# A minibinder against pyrophosphatase PpaX

A tyrosine on a helix of the target, pyrophosphatase PpaX, offers its broad ring to the strands of a 65-residue minibinder. Elsewhere in the site, the target's loops present a phenylalanine, charged side chains and free backbone groups. None of these binders has been made or assayed; their structures and binding outcomes are all predictions.

Target sequence: MQIKENNIMAKINTVLFDFDGTIMDTNNVILQSWQHTFRTVEGKERPREEILSTFGEPLYVTMEKKLPQISVEEGAAIYRGFHYDHFTDLISLFPGIIELLEELKKRGIKIGLVTSRLRHTTEIGLNKFDMMKYFDSIVTCDDTEKFKPDPEPALVALQQLDAKPEETLMVGDSLYDILCARGAGIRSALVGWALAVSEEEKTGKDAPDYIIEKAEDLLEIL

Starting binder: MKVEAYVARSSWIQAMLKTDDGEIFYFVTDDNLSKSELKERFQEFLKSKGVDVEPKDITLYFEDF

Co-folded model of the target and the binder:
Amino acid sequence: MQIKENNIMAKINTVLFDFDGTIMDTNNVILQSWQHTFRTVEGKERPREEILSTFGEPLYVTMEKKLPQISVEEGAAIYRGFHYDHFTDLISLFPGIIELLEELKKRGIKIGLVTSRLRHTTEIGLNKFDMMKYFDSIVTCDDTEKFKPDPEPALVALQQLDAKPEETLMVGDSLYDILCARGAGIRSALVGWALAVSEEEKTGKDAPDYIIEKAEDLLEIL
Amino acid sequence: MKVEAYVARSSWIQAMLKTDDGEIFYFVTDDNLSKSELKERFQEFLKSKGVDVEPKDITLYFEDF
């Protein structure tokens, strides 16, 4: 019997994916929702760079700062009305995602989705790209008491997949994904198209276990 | 008193809190709160605004942006 088997790091047979910013690109729907709001309230659009500089801020904070002439309720209603009406039309996938998911399925790797998004809108995005078939587990904010960076969402996914943390990789675009994975005992990979993680964070105490530049690079870790 | 809280979670928690008599309050935090912690935090916040409500009388509605 091989004595070294207990010293070998477990092979990855399960991958958990974040959705927004990892698989699904929502930047355009956010940008266009703001432009619609500015057109409605002010009669004109604002420079693209001004809007992009607000990404990551709470909607209510940005609304109050940028459109103080109306109530936050009225501004948010205008923004959300457009956002919901055009969500399906304006979302896209990051490059290589479908090919990656197909290869993972071909290898018999279990695939989970772990998102802070509601199930309803998650399924809209998955159905647009015919992606439901790739996921053996879908964990949304509807399924948990706690949110990322708490490990609960990942732990729920592990339970549904009957997966061991040491055989699982979490792939995401934010520090919240890395911390969620760490708390669940899961190795983490940060995608190279992530916009919200600084170079300092990539190498500091909360650094991911892996950084990949393209979707297909994930296959070299497995 | 009953309160409806329309909550969105991203990098921040944001909520619009509507009382049954028509008052509206906006709440924003970067604290990582669980769903049950949200109700208690909303109670504390509303009390600071002069609204007395028990957590069991706060209903959460989660939304995406």

Each trial is compared with the reference, the best design so far, which at first is the starting binder. Swaps always name binder residues.

## The binder's loops and neighbouring strands

Here is what S11→E with D30→S does in trial 1: it leaves predicted affinity about unchanged. The binder's loop position 11 hydrogen-bonds to the target's Y176 through its backbone, so glutamate can keep that bond while adding some packing. Position 30 goes from no steady contact to grazing the same tyrosine. Neither swap is kept.

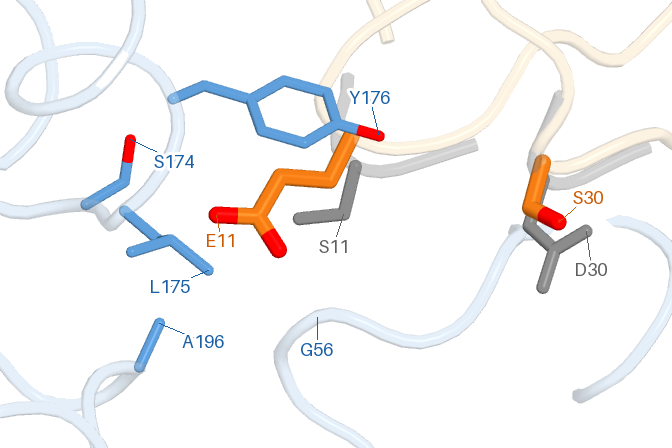
S11→E and D30→S near the target's G56, L175 and Y176, with old side chains gray, new ones orange and target residues blue. Throughout, dashed lines are the polar contacts of just the one model drawn; the text counts only contacts that most of the models share.

When D64→T is applied in trial 2, binding is expected to weaken sharply. The aspartate, in the binder's terminal loop, forms a salt bridge with the target's R117 and hydrogen-bonds to its T121 and the backbone of its L118. Threonine has no charge, and the variant cannot be placed reliably on the target, which suggests that the carboxylate is an anchor. The aspartate stays.

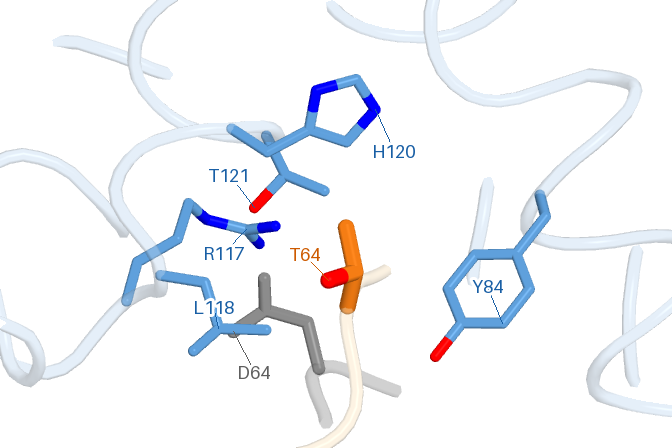
D64→T, laid onto the earlier design's pose, beside the target's R117, L118 and T121.

Trial 3 sets W12→L with I24→T against the reference: the variant is predicted to bind far more weakly. On strand 2, leucine still meets the target's P58 but lacks the ring NH that bonded to the backbone of its G56. On strand 3, threonine loses touch with the target's E73, and the binder's Y26 loses its bond to that residue's backbone. Either swap could be responsible, and both are dropped.

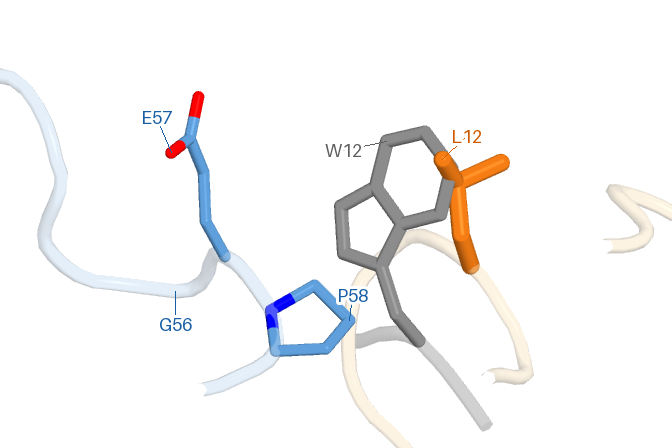
W12→L beside the target's G56, E57 and P58.

The A8→I and F65→P variant of trial 4 is predicted to bind more avidly than the reference. Isoleucine on strand 1 just reaches the target's Y60 and R80, where alanine had no steady contact. The terminal proline gives up phenylalanine's packing against the target's L59 and R80, but that arginine now rests against the binder's E63 and bonds to the backbone of its D64. Proline may settle the tail, though the swaps are not tested separately. Both enter the reference.

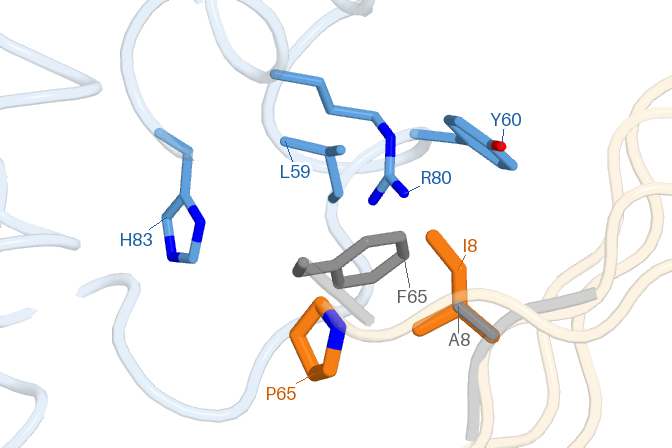
F65→P and A8→I with the target's L59, Y60, R80 and H83.

In trial 5, D30→F with N32→I seems to hurt predicted binding. Position 30 trades a glancing contact with the target's Y176 for packing against its P58, while position 32 stays on its P149. These contacts do not explain the loss, though aspartate and asparagine often support turns that hydrophobic residues suit less well. The reference stands.

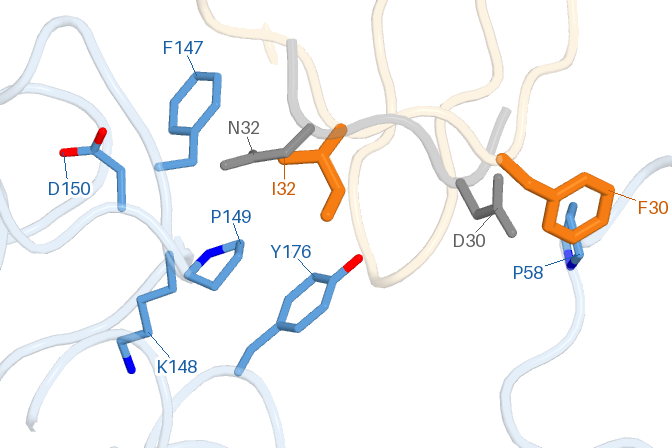
N32→I and D30→F near the target's P58, P149 and Y176.

Here is what D64→Y does in trial 6: it greatly lowers predicted affinity. Tyrosine lies against the target's D20 and R117, but the salt bridge is gone, as are the hydrogen bonds to its R80, L118 and T121. A large neutral side chain apparently replaces the carboxylate no better than a small one, and aspartate is retained.

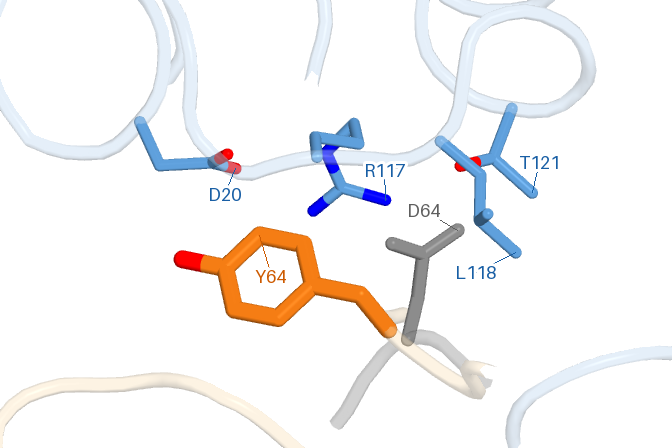
D64→Y among the target's D20, R117, L118 and T121.

When I8→F and S11→R are applied in trial 7, modelled binding should stay about the same. Phenylalanine packs more fully than isoleucine, against the target's L59, Y60 and R80, while the binder's E63 loses its packing on that arginine. Position 11 keeps its backbone bond to the target's Y176 and adds packing there. The extra contact brings no clear benefit, and neither swap is kept.

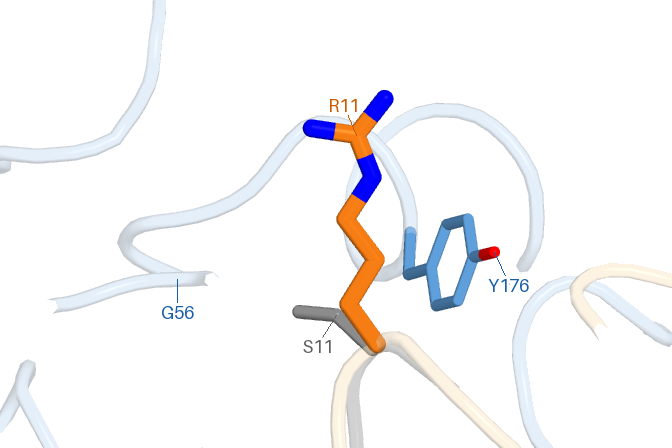
S11→R beside the target's G56 and Y176.

## The binder's sheet and helix

Trial 8 compares A15→Q with the reference: the variant binds far more weakly in the prediction. Both residues only brush the target's Y60, so direct contact explains little. Side chains alternate along a strand, and position 15 lies between two that face the target, so glutamine may crowd the binder's core. The binder's W12 also loses its bond to the target's G56. Alanine stays.

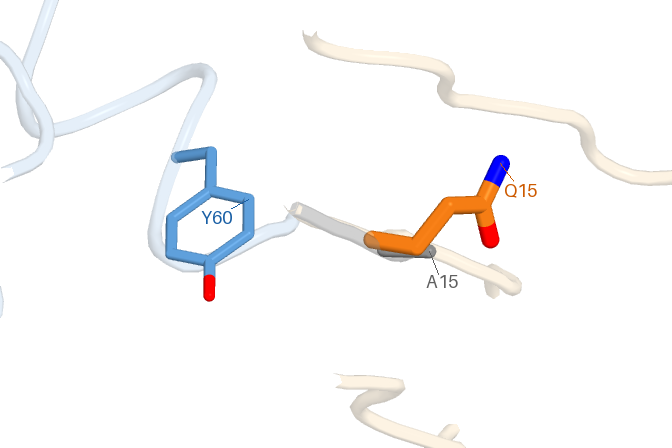
A15→Q near the target's Y60.

The K35→W and D64→A variant of trial 9 is expected to bind much less avidly than the reference. Lysine, on the binder's helix, hydrogen-bonds to the backbone of the target's C141 and T144 and lies along its E145 and F147. With this amine and the aspartate's carboxylate both removed, no dependable bound arrangement emerges. Losing the aspartate could suffice, so the cost of tryptophan is unknown. Both swaps are discarded.

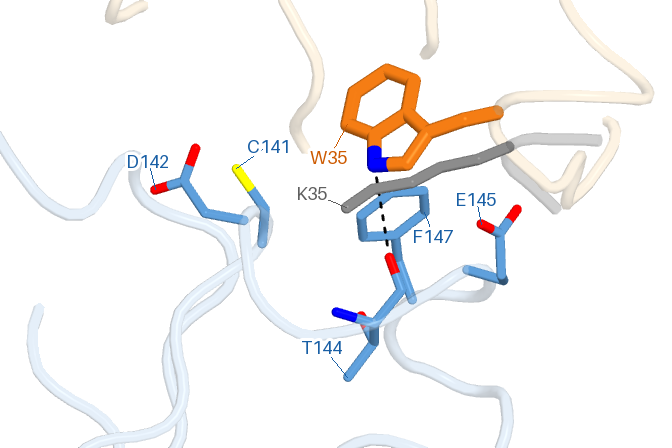
K35→W with the target's C141, T144, E145 and F147.

In trial 10, V28→L seems to do little to predicted binding. Valine on strand 3 touches the target's P58 and V61, whereas leucine keeps only the proline. The bond from the binder's W12 to the target's G56 also disappears, suggesting that its loss alone cannot explain the earlier large declines. Valine remains.

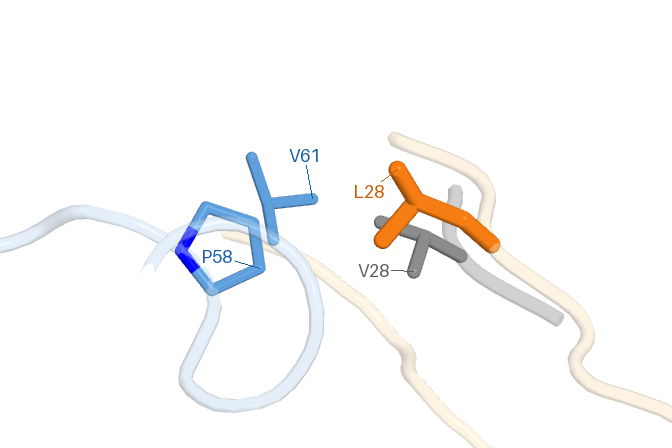
V28→L beside the target's P58 and V61.

Here is what V28→R with F62→Y does in trial 11: it lowers predicted affinity steeply. Arginine keeps the target's V61 but leaves its P58, while either ring at position 62, on strand 4, meets its F147. Despite some new contacts elsewhere, the binder's R9 and W12 lose their bonds to the target's backbone, and its Y26 parts from the target's Y60. A long, charged side chain may fit poorly on a nonpolar patch, but this trial cannot separate the swaps. Neither is kept.

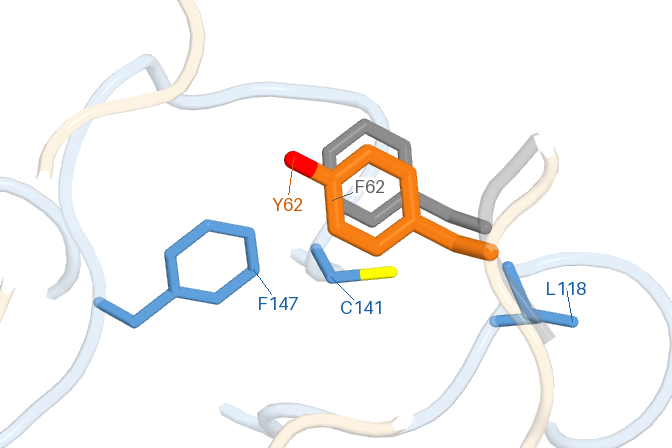
F62→Y near the target's L118, C141 and F147.

When M16→I and I24→V are applied in trial 12, binding is expected to strengthen. The partners are unchanged: the target's Y60 and E73 for position 16, and its E73 for position 24. Nearby, the binder's I8 settles against the target's Y60, and the binder's Y26 exchanges its bond to the target's E73 backbone for packing and a hydrogen bond with the target's E64. Compact, β-branched residues suit strands and may seat the sheet better. The pair joins the reference.

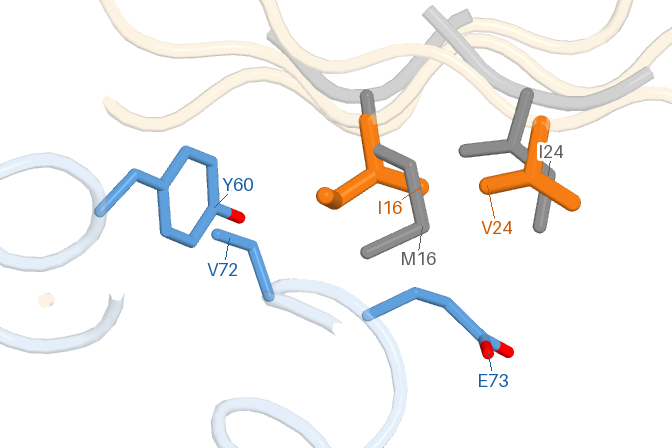
M16→I and I24→V with the target's Y60, V72 and E73.

## Around the target's F147

Trial 13 puts F62→Y alone against the reference: the two are predicted to bind about equally. Both rings rest on the target's F147, and the hydroxyl adds no bond. This points to V28→R as the likelier cause of the loss in trial 11, although the reference has since changed. Phenylalanine stays.

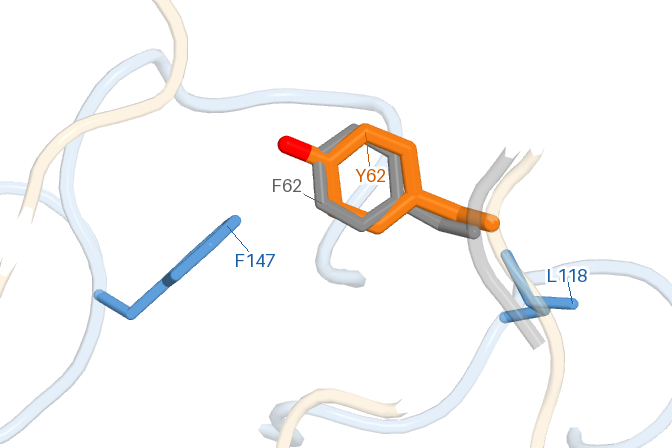
F62→Y beside the target's L118 and F147.

The R9→I variant of trial 14 is predicted to bind more avidly than the reference. On strand 1, isoleucine keeps arginine's packing against the target's F147 but gives up the hydrogen bond to the backbone of its K148. The binder's V28 also gains contact with the target's Y60. A compact hydrophobe may cover the aromatic ring without the cost of ordering and desolvating an arginine. The swap is carried forward.

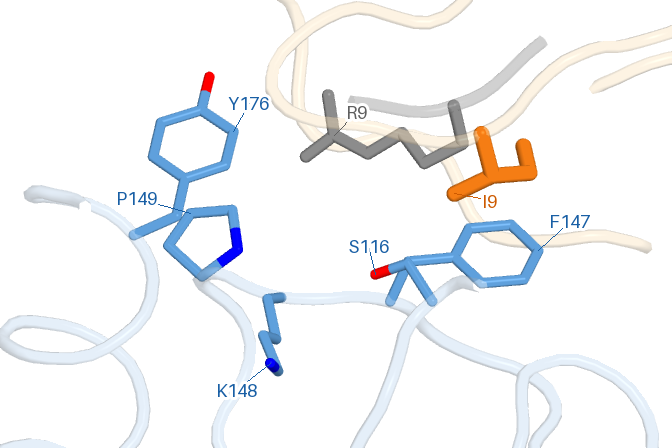
R9→I near the target's F147, K148 and P149.

## The target's P58–E73 stretch and Y176

In trial 15, V24→H with V28→A seems to hurt predicted binding. Histidine keeps the packing on the target's E73 and adds a hydrogen bond, but alanine falls short of its P58, Y60 and V61. The binder also loses W12's bond to the target's G56 and K18's packing against the target's E73. The lost nonpolar contact plausibly outweighs the new bond, and both valines stay.

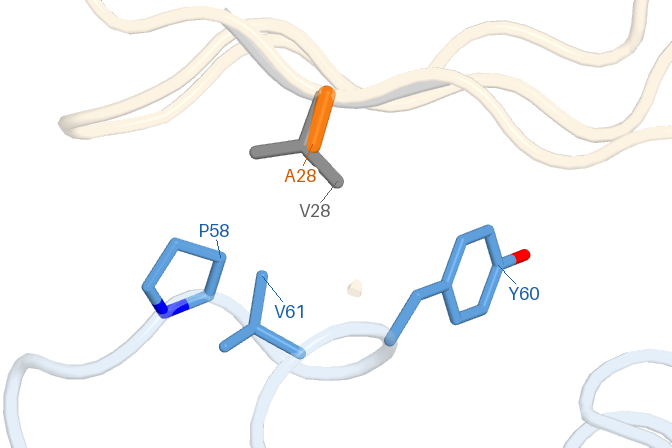
V28→A with the target's P58, Y60 and V61.

Here is what Y26→L with V28→W does in trial 16: it lowers predicted affinity. Leucine keeps the target's V72 but loses its Y60 and E64, including the hydrogen bond. Tryptophan, though larger than valine, retains only the target's V61, leaving its P58 and Y60. Shape appears to matter more than bulk along strand 3, and the pair is dropped.

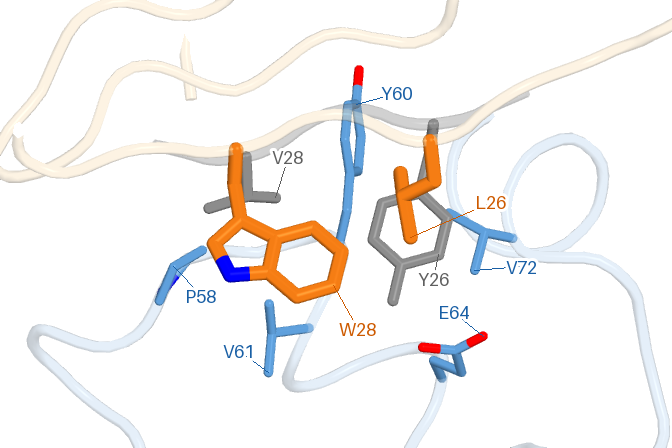
Y26→L and V28→W with the target's P58, Y60, V61, E64 and V72.

When S11→Q and I58→V are applied in trial 17, computed binding should remain much as it is. Glutamine preserves the backbone bond to the target's Y176 and adds packing, as glutamate and arginine do. The binder's position 58, on strand 4, has no steady target contact with either side chain. The reference is unchanged.

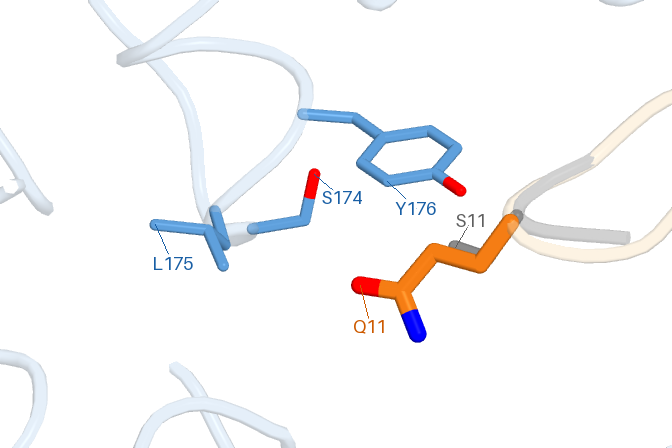
S11→Q beside the target's S174, L175 and Y176.

## The whole interface

The best design is that of trial 14, which carries A8→I, R9→I, M16→I, I24→V and F65→P. It is predicted to bind far better than the starting binder, and its interface is modelled with confidence.

Final binder: MKVEAYVIISSWIQAILKTDDGEVFYFVTDDNLSKSELKERFQEFLKSKGVDVEPKDITLYFEDP

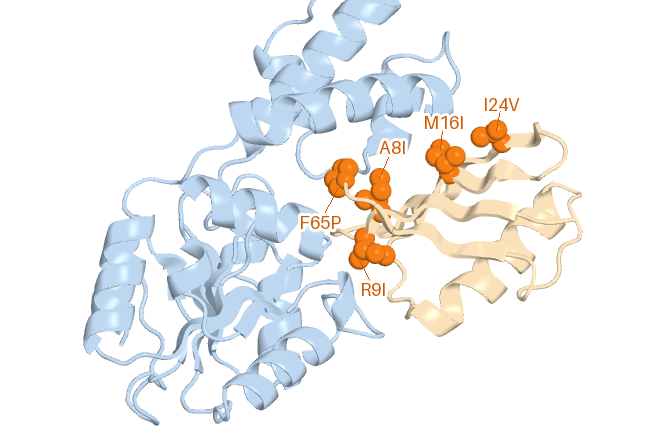
The final complex, with the target pale blue, the binder pale orange and the side chains that differ from the start as orange spheres.

The predictions favor, most clearly, an aspartate at binder position 64, facing the target's R117, L118 and T121. On the binder's sheet they favor compact hydrophobes: isoleucine at 9 against the target's F147, and isoleucines at 8 and 16 with valine at 24 around its Y60 and E73. The evidence for those last three, as for proline at 65, comes only from paired swaps. Binder position 28 suits valine or leucine, 62 accepts phenylalanine or tyrosine, and 11 tolerates varied polar residues.

The favored design also keeps the binder's W12, Y26 and K35, each replaced only alongside another swap. Its Q14 bonds to the backbone of the target's L59 and Y60, its S34 and S36 bond to the target's E145, and its K18 and E63 pair with the target's E73 and R80, though no trial varies these positions.

The predictions argue against a neutral residue at binder position 64 and against glutamine in place of the small alanine at 15. With less certainty, they disfavor a charged, tiny or very bulky side chain at 28, leucine in place of the rings at 12 and 26, and hydrophobes together at loop positions 30 and 32.